Q: What chemical problem does this site pose?

A: The target is a lipopolysaccharide-assembly protein from Bacteroidota, possibly just one domain of it. The site is mostly loop, mixing charged side chains, small nonpolar ones and exposed backbone, so a binder must satisfy polar groups while finding surface to pack against. All structures and outcomes here come from computation, not measurement.

Q: The target sequence is: MRVLSIIVLLLTTGLTSCWPTSVSFNDTGSLHACLKHFQMDPLENSAPNAPINYPIELTEAIKSGIQNNTRLLLSGENTKPQVTITGKITNYVVSPIALQEGDNAAQNRLTVSATMDIYFDCPNDNYTHEMKVVSTRFADYNSSQDISSIESQLLSEINTQIVQDVINQILSNW

The starting nanobody, numbered sequentially like the target, is: QVQLQESGGGLVQAGGSLRLSCAASGSISDDDVVGWYRQAPGKQREFVAISFDGFTNYAGSVKGRFTISRDNAKNTVYLQMNSLEPEDTAVYYCNVVKGNNEYWGQGTQVTVSA

Predicted starting complex, target first:
Amino acid sequence: MRVLSIIVLLLTTGLTSCWPTSVSFNDTGSLHACLKHFQMDPLENSAPNAPINYPIELTEAIKSGIQNNTRLLLSGENTKPQVTITGKITNYVVSPIALQEGDNAAQNRLTVSATMDIYFDCPNDNYTHEMKVVSTRFADYNSSQDISSIESQLLSEINTQIVQDVINQILSNW
Amino acid sequence: QVQLQESGGGLVQAGGSLRLSCAASGSISDDDVVGWYRQAPGKQREFVAISFDGFTNYAGSVKGRFTISRDNAKNTVYLQMNSLEPEDTAVYYCNVVKGNNEYWGQGTQVTVSA
Repeated sequence: MRVLSIIVLLLTTGLTSCWPTSVSFNDTGSLHACLKHFQMDPLENSAPNAPINYPIELTEAIKSGIQNNTRLLLSGENTKPQVTITGKITNYVVSPIALQEGDNAAQNRLTVSATMDIYFDCPNDNYTHEMKVVSTRFADYNSSQDISSIESQLLSEINTQIVQDVINQILSNW
Repeated sequence: QVQLQESGGGLVQAGGSLRLSCAASGSISDDDVVGWYRQAPGKQREFVAISFDGFTNYAGSVKGRFTISRDNAKNTVYLQMNSLEPEDTAVYYCNVVKGNNEYWGQGTQVTVSA
């Protein structure tokens, strides 16, 4: 009974917590018609342990995710964006995860948090909104692995999840 | 009021090409947003291509294979689909946004056989 309950809990936790590593992006045409261009400022870094290049990598992943999965086009030098994204990385932490006693190997969790503000501004259409995305996502790894050797893979998994959170917020029904 | 009618769908073998057309009953100007969306059975409608103000954008899955174009003098929007894959099988919808008004066509079936 306890082993079955642990297995069920791990499966449900894995399904709910880790499942979105393979995310689906859909623009169903629900965006307000005035929304054509977007711009995103480089993310600020407020997480002392994040790799020095990570804010740029996440910024570019978000830009690419929006452009590939929505109708929004990145704003050029002579275009005024109707969607503007700013934000910062607020947490980058590795923590141990409790495991079953019979398993001597422990797992670690890399957790990344980012806070983003999304501004929608079409004043001629009376469409002006602000929303906040608070995204906390993680990837788990075996504690016997050196994080420096797998960090790029872990961050790729985490970035996909954060990008999905941003796109979902942009496409949320209003 | 604008009415949209898609045509050019059909059955094609993988690797083939199709050109979809969308005839509009009203004028289309460069600042109008024109686009193509598709819906496969059992899936949500998804973005394919868009054009406005001289810009174009494509879904990542079709970039390099599909080309949206328009002929404003003929009030017609096109989607050139090359290198078709079975995963492109869907009903394709034309979309036009003029100001705050959004218009959709009835859709045209595209089926890509292996």

What does the first swap, Asn57→Val, do to the binder?

A: The predicted effect is negative. In CDR2, Asn57 hydrogen-bonds to the backbone of the target's Gln67, Thr70 and Leu72 and rests against Leu73. Valine's side chain cannot make such bonds, which may explain why no reliable pose emerges.

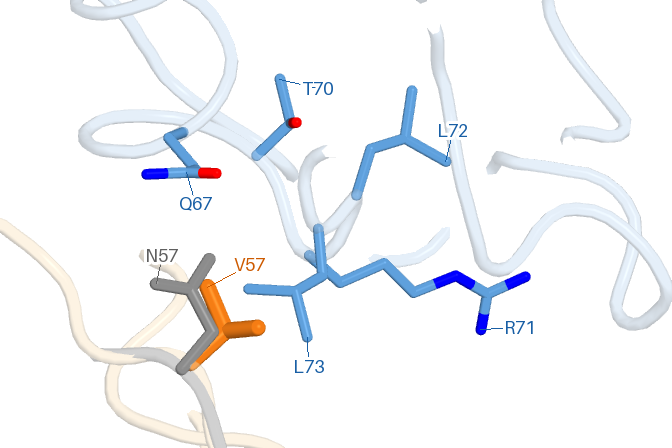
Asn57→Val overlaid on the earlier pose, with the old side chain gray, the new one orange, and target residues including Gln67, Thr70 and Leu72 blue. In every panel, a dashed line is a polar contact in that particular model; only those that persist from model to model count as bonds in the text.

Q: What about Asp53→Asn/Asn100→Tyr?

A: Here the predicted effect is negative, and the variant's placement is uncertain. Asp53 in CDR2 forms a salt bridge with the target's Lys36, while Asn100 in CDR3 grazes the target's His32 and Asp125. Either lost charge or added bulk could be responsible.

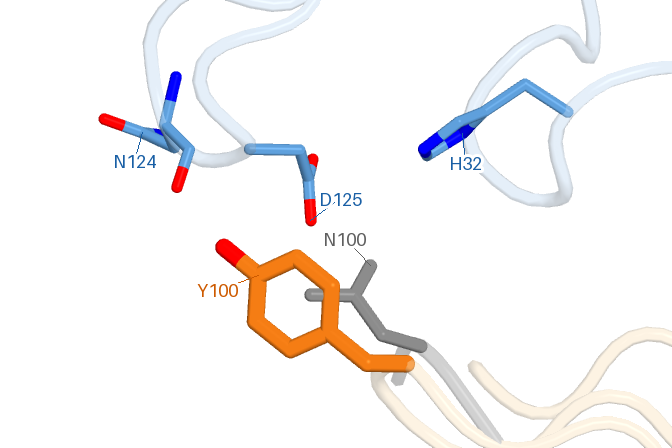
Asn100→Tyr overlaid on the earlier pose, near target His32 and Asp125.

Q: And Tyr58→Leu?

A: The predicted effect is neutral, so the incumbent stays. Tyr58 in CDR2 only brushes the target's Gln67 and Asn68, and leucine brushes Gln67 alone. The pose shifts, bringing the binder's Trp104 against target Phe25. The tyrosine ring seems to contribute little.

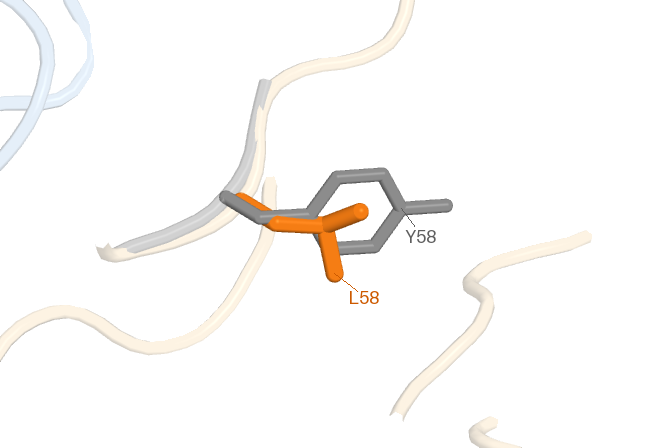
Tyr58→Leu, with the old binder overlaid on the new pose and no target residue near enough to draw.

Q: How does Glu102→Arg fare?

A: Its predicted effect is negative. Glu102 in CDR3 hardly reaches the target's Gly29, and the arginine variant has no dependable pose. A positive charge may be unwelcome near the target's Arg71.

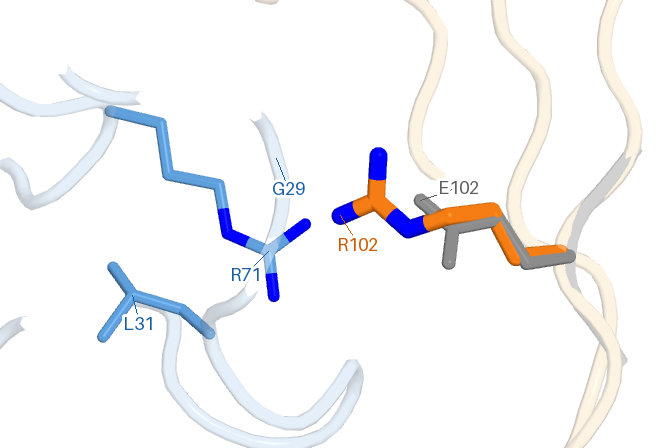
Glu102→Arg overlaid on the earlier pose, beside target Gly29, Leu31 and Arg71.

Q: What happens with Asn57→Asp?

A: The predicted effect is negative, with no trustworthy pose. Aspartate has nearly asparagine's shape but lacks its amide NH2. That suggests the target backbone around Gln67, Thr70 and Leu72 needs a hydrogen-bond donor.

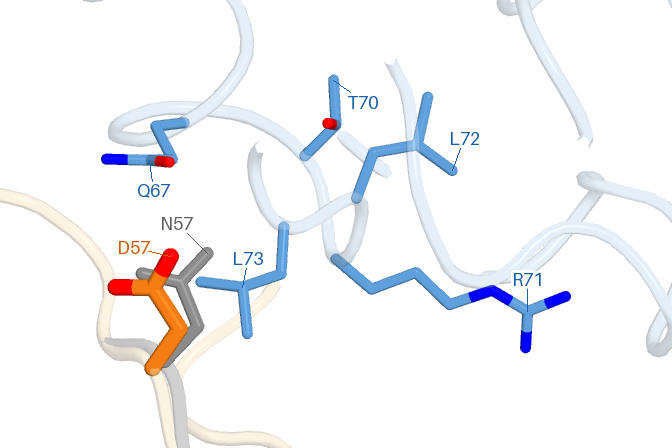
Asn57→Asp overlaid on the earlier pose, by target Gln67, Thr70 and Leu72.

Q: And the round with Tyr58→His/Val97→Ile?

A: The predicted effect is positive, making this the incumbent. His58 skims the target's Gln67 and Asn68 as tyrosine does, and Ile97 in CDR3 keeps valine's packing on target Ala33. The binder's framework Lys63 gains a hydrogen bond to Asn68. Neither swap can be credited separately.

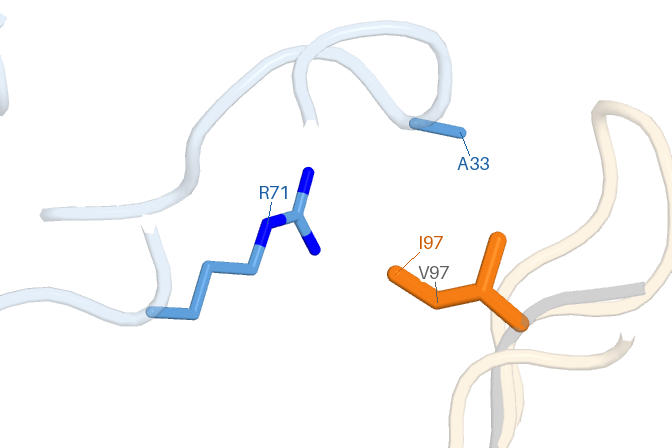
Val97→Ile near target Ala33 and Arg71, with the old binder overlaid on the new pose.

Q: What does Glu102→Tyr do?

A: It has a strongly positive predicted effect and is carried forward. In the preceding design, Glu102 just grazes the target's Arg71. Tyrosine packs against target Gly29 and Ala33 and hydrogen-bonds to Arg71 and the backbone of Leu31, while the binder's Ile97 also settles against Arg71. A flat ring with a hydroxyl seems to serve both the small residues and the polar groups here.

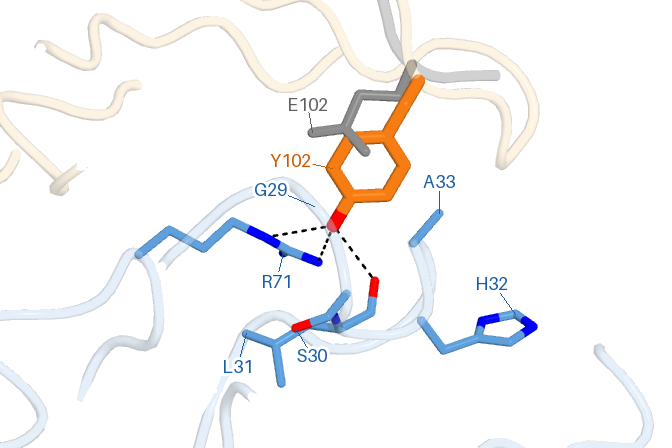
Glu102→Tyr among target Gly29, Leu31, Ala33 and Arg71.

Q: And Ile97→Arg?

A: The predicted effect is strongly negative. Ile97 lies against the target's Ala33 and Arg71, whereas the variant cannot be placed with confidence. A long, positive side chain probably fits poorly and repels Arg71.

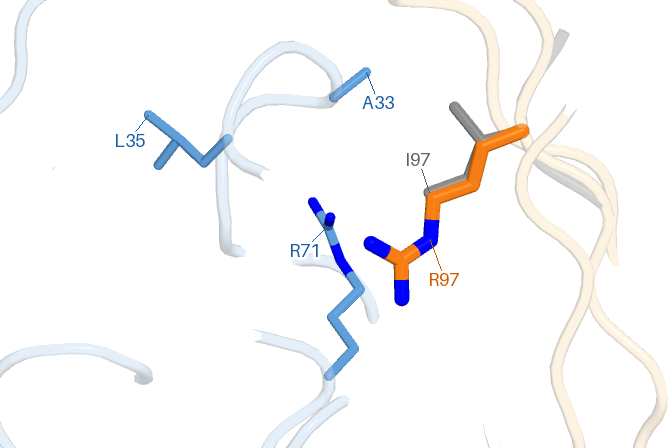
Ile97→Arg overlaid on the earlier pose, near target Ala33 and Arg71.

Q: What comes of Asn100→Thr/Tyr102→Trp?

A: Together they have a large negative predicted effect. Thr100 loses asparagine's hydrogen bond to the target's Asp125, only brushing His32 and Ala33. Trp102 rests on target Arg71 but lacks tyrosine's hydrogen bonds and its packing on Gly29 and Ala33. The binder's Ile97 also leaves Arg71, and its Tyr37 leaves target Asp27. An aromatic ring alone may not suffice, though either swap could be at fault.

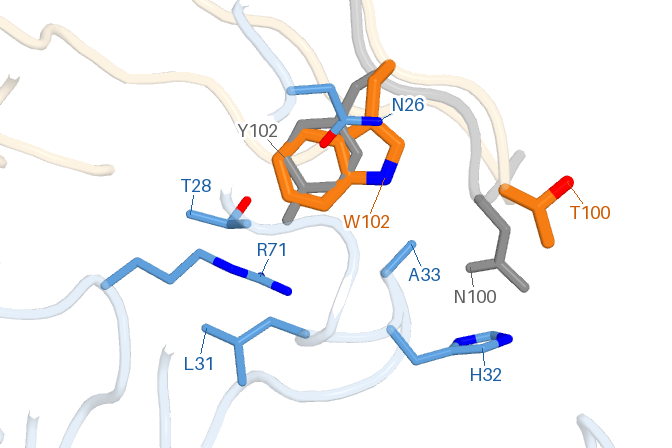
Tyr102→Trp and Asn100→Thr near target His32, Ala33 and Arg71, with the old binder overlaid on the new pose.

Q: How about Ile50→Phe?

A: Its predicted effect is sharply negative. Ile50 in CDR2 packs against the target's Arg71, and phenylalanine reaches Leu73 as well. However, the binder's Asp53 loses its salt bridge to target Lys36, and its Phe55 leaves target His37 and Thr79. The larger ring may displace the rest of CDR2.

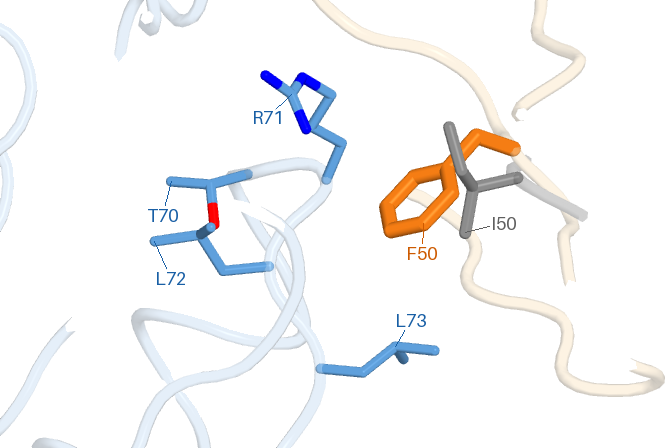
Ile50→Phe beside target Arg71 and Leu73.

Q: And Phe55→Val?

A: The predicted effect is positive, giving a new incumbent. Phe55 in CDR2 touches the target's His37, Leu73 and Thr79, while valine keeps only Leu73. The binder's Asp31 and Asp53 lose their bonds to target Lys36, and Asn57 leaves Leu73, but Asn100 now hydrogen-bonds to Lys36 and packs on target Cys34. A smaller side chain may let CDR3 seat better, although the contacts do not clearly explain the gain.

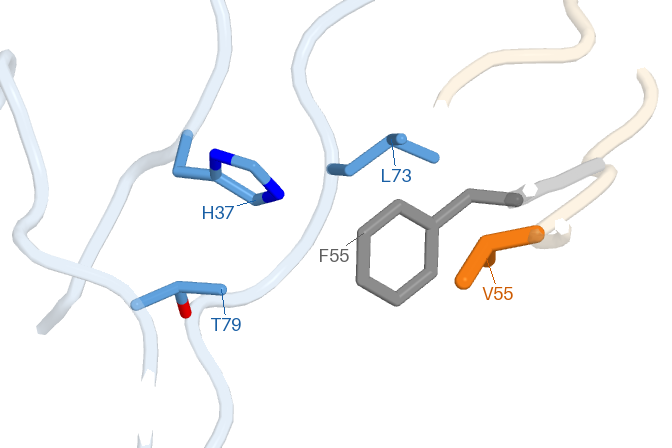
Phe55→Val near target His37, Leu73 and Thr79.

Q: What does Asn57→Glu do?

A: The predicted effect is strongly negative, and no credible pose results. The incumbent's Asn57 hydrogen-bonds to the backbone of target Gln67. Like valine and aspartate, glutamate offers no side-chain donor, the likely shared problem.

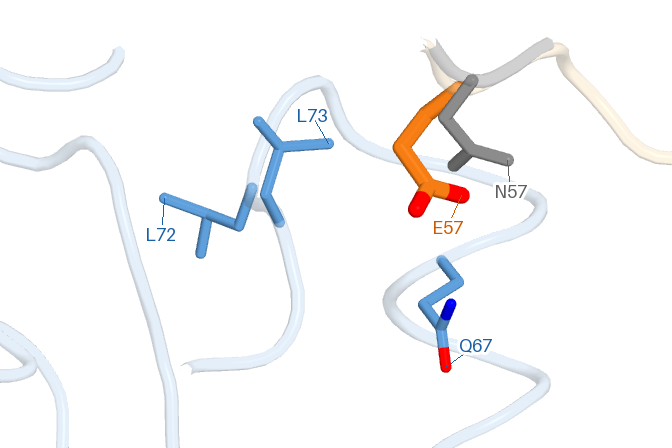
Asn57→Glu overlaid on the earlier pose, near target Gln67, Leu72 and Leu73.

Q: And Ala59→Asp/Tyr102→Asp?

A: This pair has a strongly negative predicted effect and leaves the pose unresolved. Ala59 in CDR2 merely skims the target's Asn68, while Tyr102 packs on target Gly29, Leu31 and Ala33 and bonds to Leu31 and Arg71. Losing the tyrosine is a plausible cause, but the other swap may contribute.

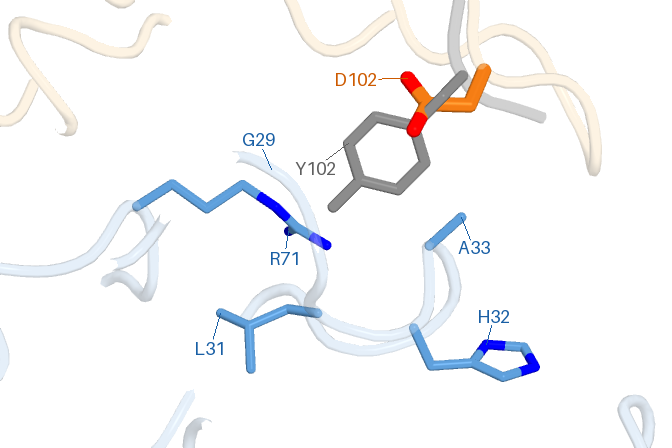
Tyr102→Asp overlaid on the earlier pose, among target Gly29, Leu31, Ala33 and Arg71.

Q: What about Tyr102→Asn?

A: For this swap the predicted effect is negative. Asparagine only grazes the target's Gly29, giving up tyrosine's packing and hydrogen bonds. The binder's Asn100 also loses target Ala33, Cys34 and Lys36, though its Gln44 gains a bond to the backbone of target Asn26. Polarity without the ring's reach appears insufficient.

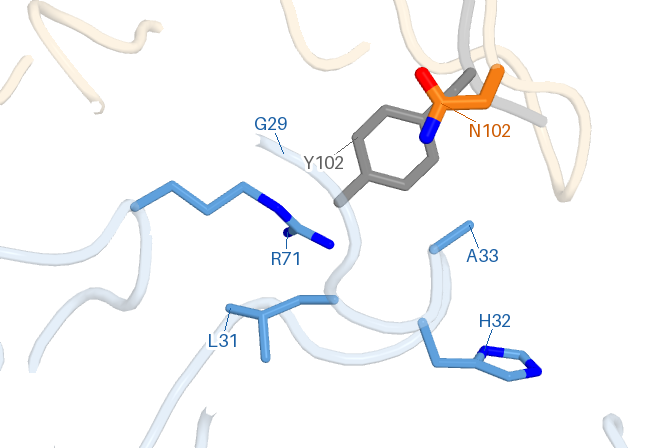
Tyr102→Asn beside target Gly29, Leu31, Ala33 and Arg71.

Q: How does Asn100→Lys/Tyr102→Glu turn out?

A: The predicted effect is heavily negative. Lys100 touches the target's Asp125 but lacks asparagine's hydrogen bonds to it and Lys36, and Glu102 holds no lasting contact. The pose shifts: the binder's Asn57 regains target Leu73, but its Tyr37 and Arg45 lose their hold on target Asp27 to Gly29. Opposite charges nearby do not seem to replace the lost fit.

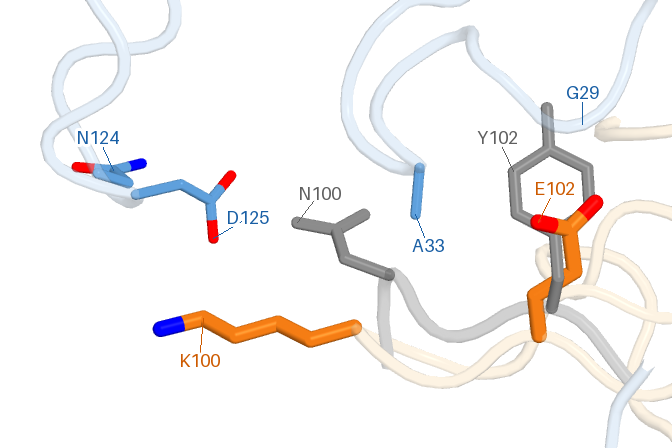
Tyr102→Glu and Asn100→Lys near target Gly29, Ala33 and Asp125, with the old binder overlaid on the new pose.

Q: And Ile50→Thr/Ala59→Gly?

A: The predicted effect is strongly negative, with no reliable placement. Threonine offers less nonpolar surface than Ile50 lays against the target's Arg71, and glycine, replacing an alanine that skims target Asn68, may loosen the backbone. Their contributions cannot be separated.

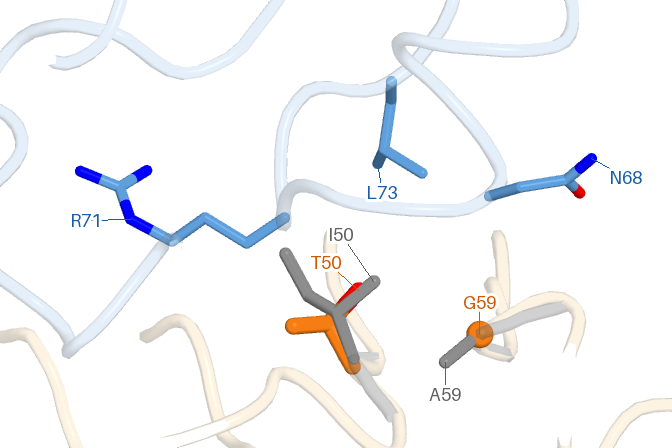
Ile50→Thr and Ala59→Gly overlaid on the earlier pose, near target Asn68, Arg71 and Leu73.

Q: Which design is best overall?

A: The one carrying Phe55→Val/Tyr58→His/Val97→Ile/Glu102→Tyr. Its modelled interface is confident, and its predicted binding is far better than the starting design's.

Its sequence is: QVQLQESGGGLVQAGGSLRLSCAASGSISDDDVVGWYRQAPGKQREFVAISFDGVTNHAGSVKGRFTISRDNAKNTVYLQMNSLEPEDTAVYYCNVIKGNNYYWGQGTQVTVSA

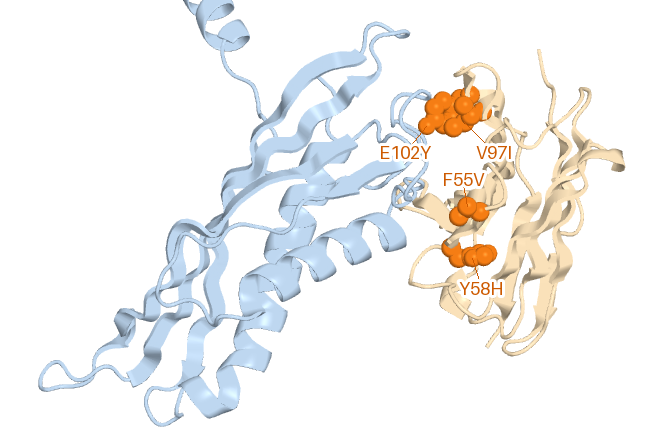
The final complex, with the target pale blue, the binder pale orange and the changed side chains as orange spheres.

Q: What does this target want from a binder?

A: The predictions favor tyrosine at binder position 102, packing along the target's Gly29-to-Ala33 loop and hydrogen-bonding to Leu31 and Arg71. They favor asparagine at 57 for the backbone near target Gln67, medium aliphatic side chains at 50 and 97 against Arg71, and valine over phenylalanine at 55. Asn100 bridges target Lys36 and Asp125, though it is never swapped alone, and position 58 looks tolerant. The binder's framework also takes part, with Tyr37, Arg45 and Phe47 along target Asp27 to Gly29, and Gly60 and Lys63 at Asn68.

The predictions argue against arginine at 97 or 102, a short polar residue at 102, a bulky ring at 50, and side chains at 57 that cannot donate a hydrogen bond.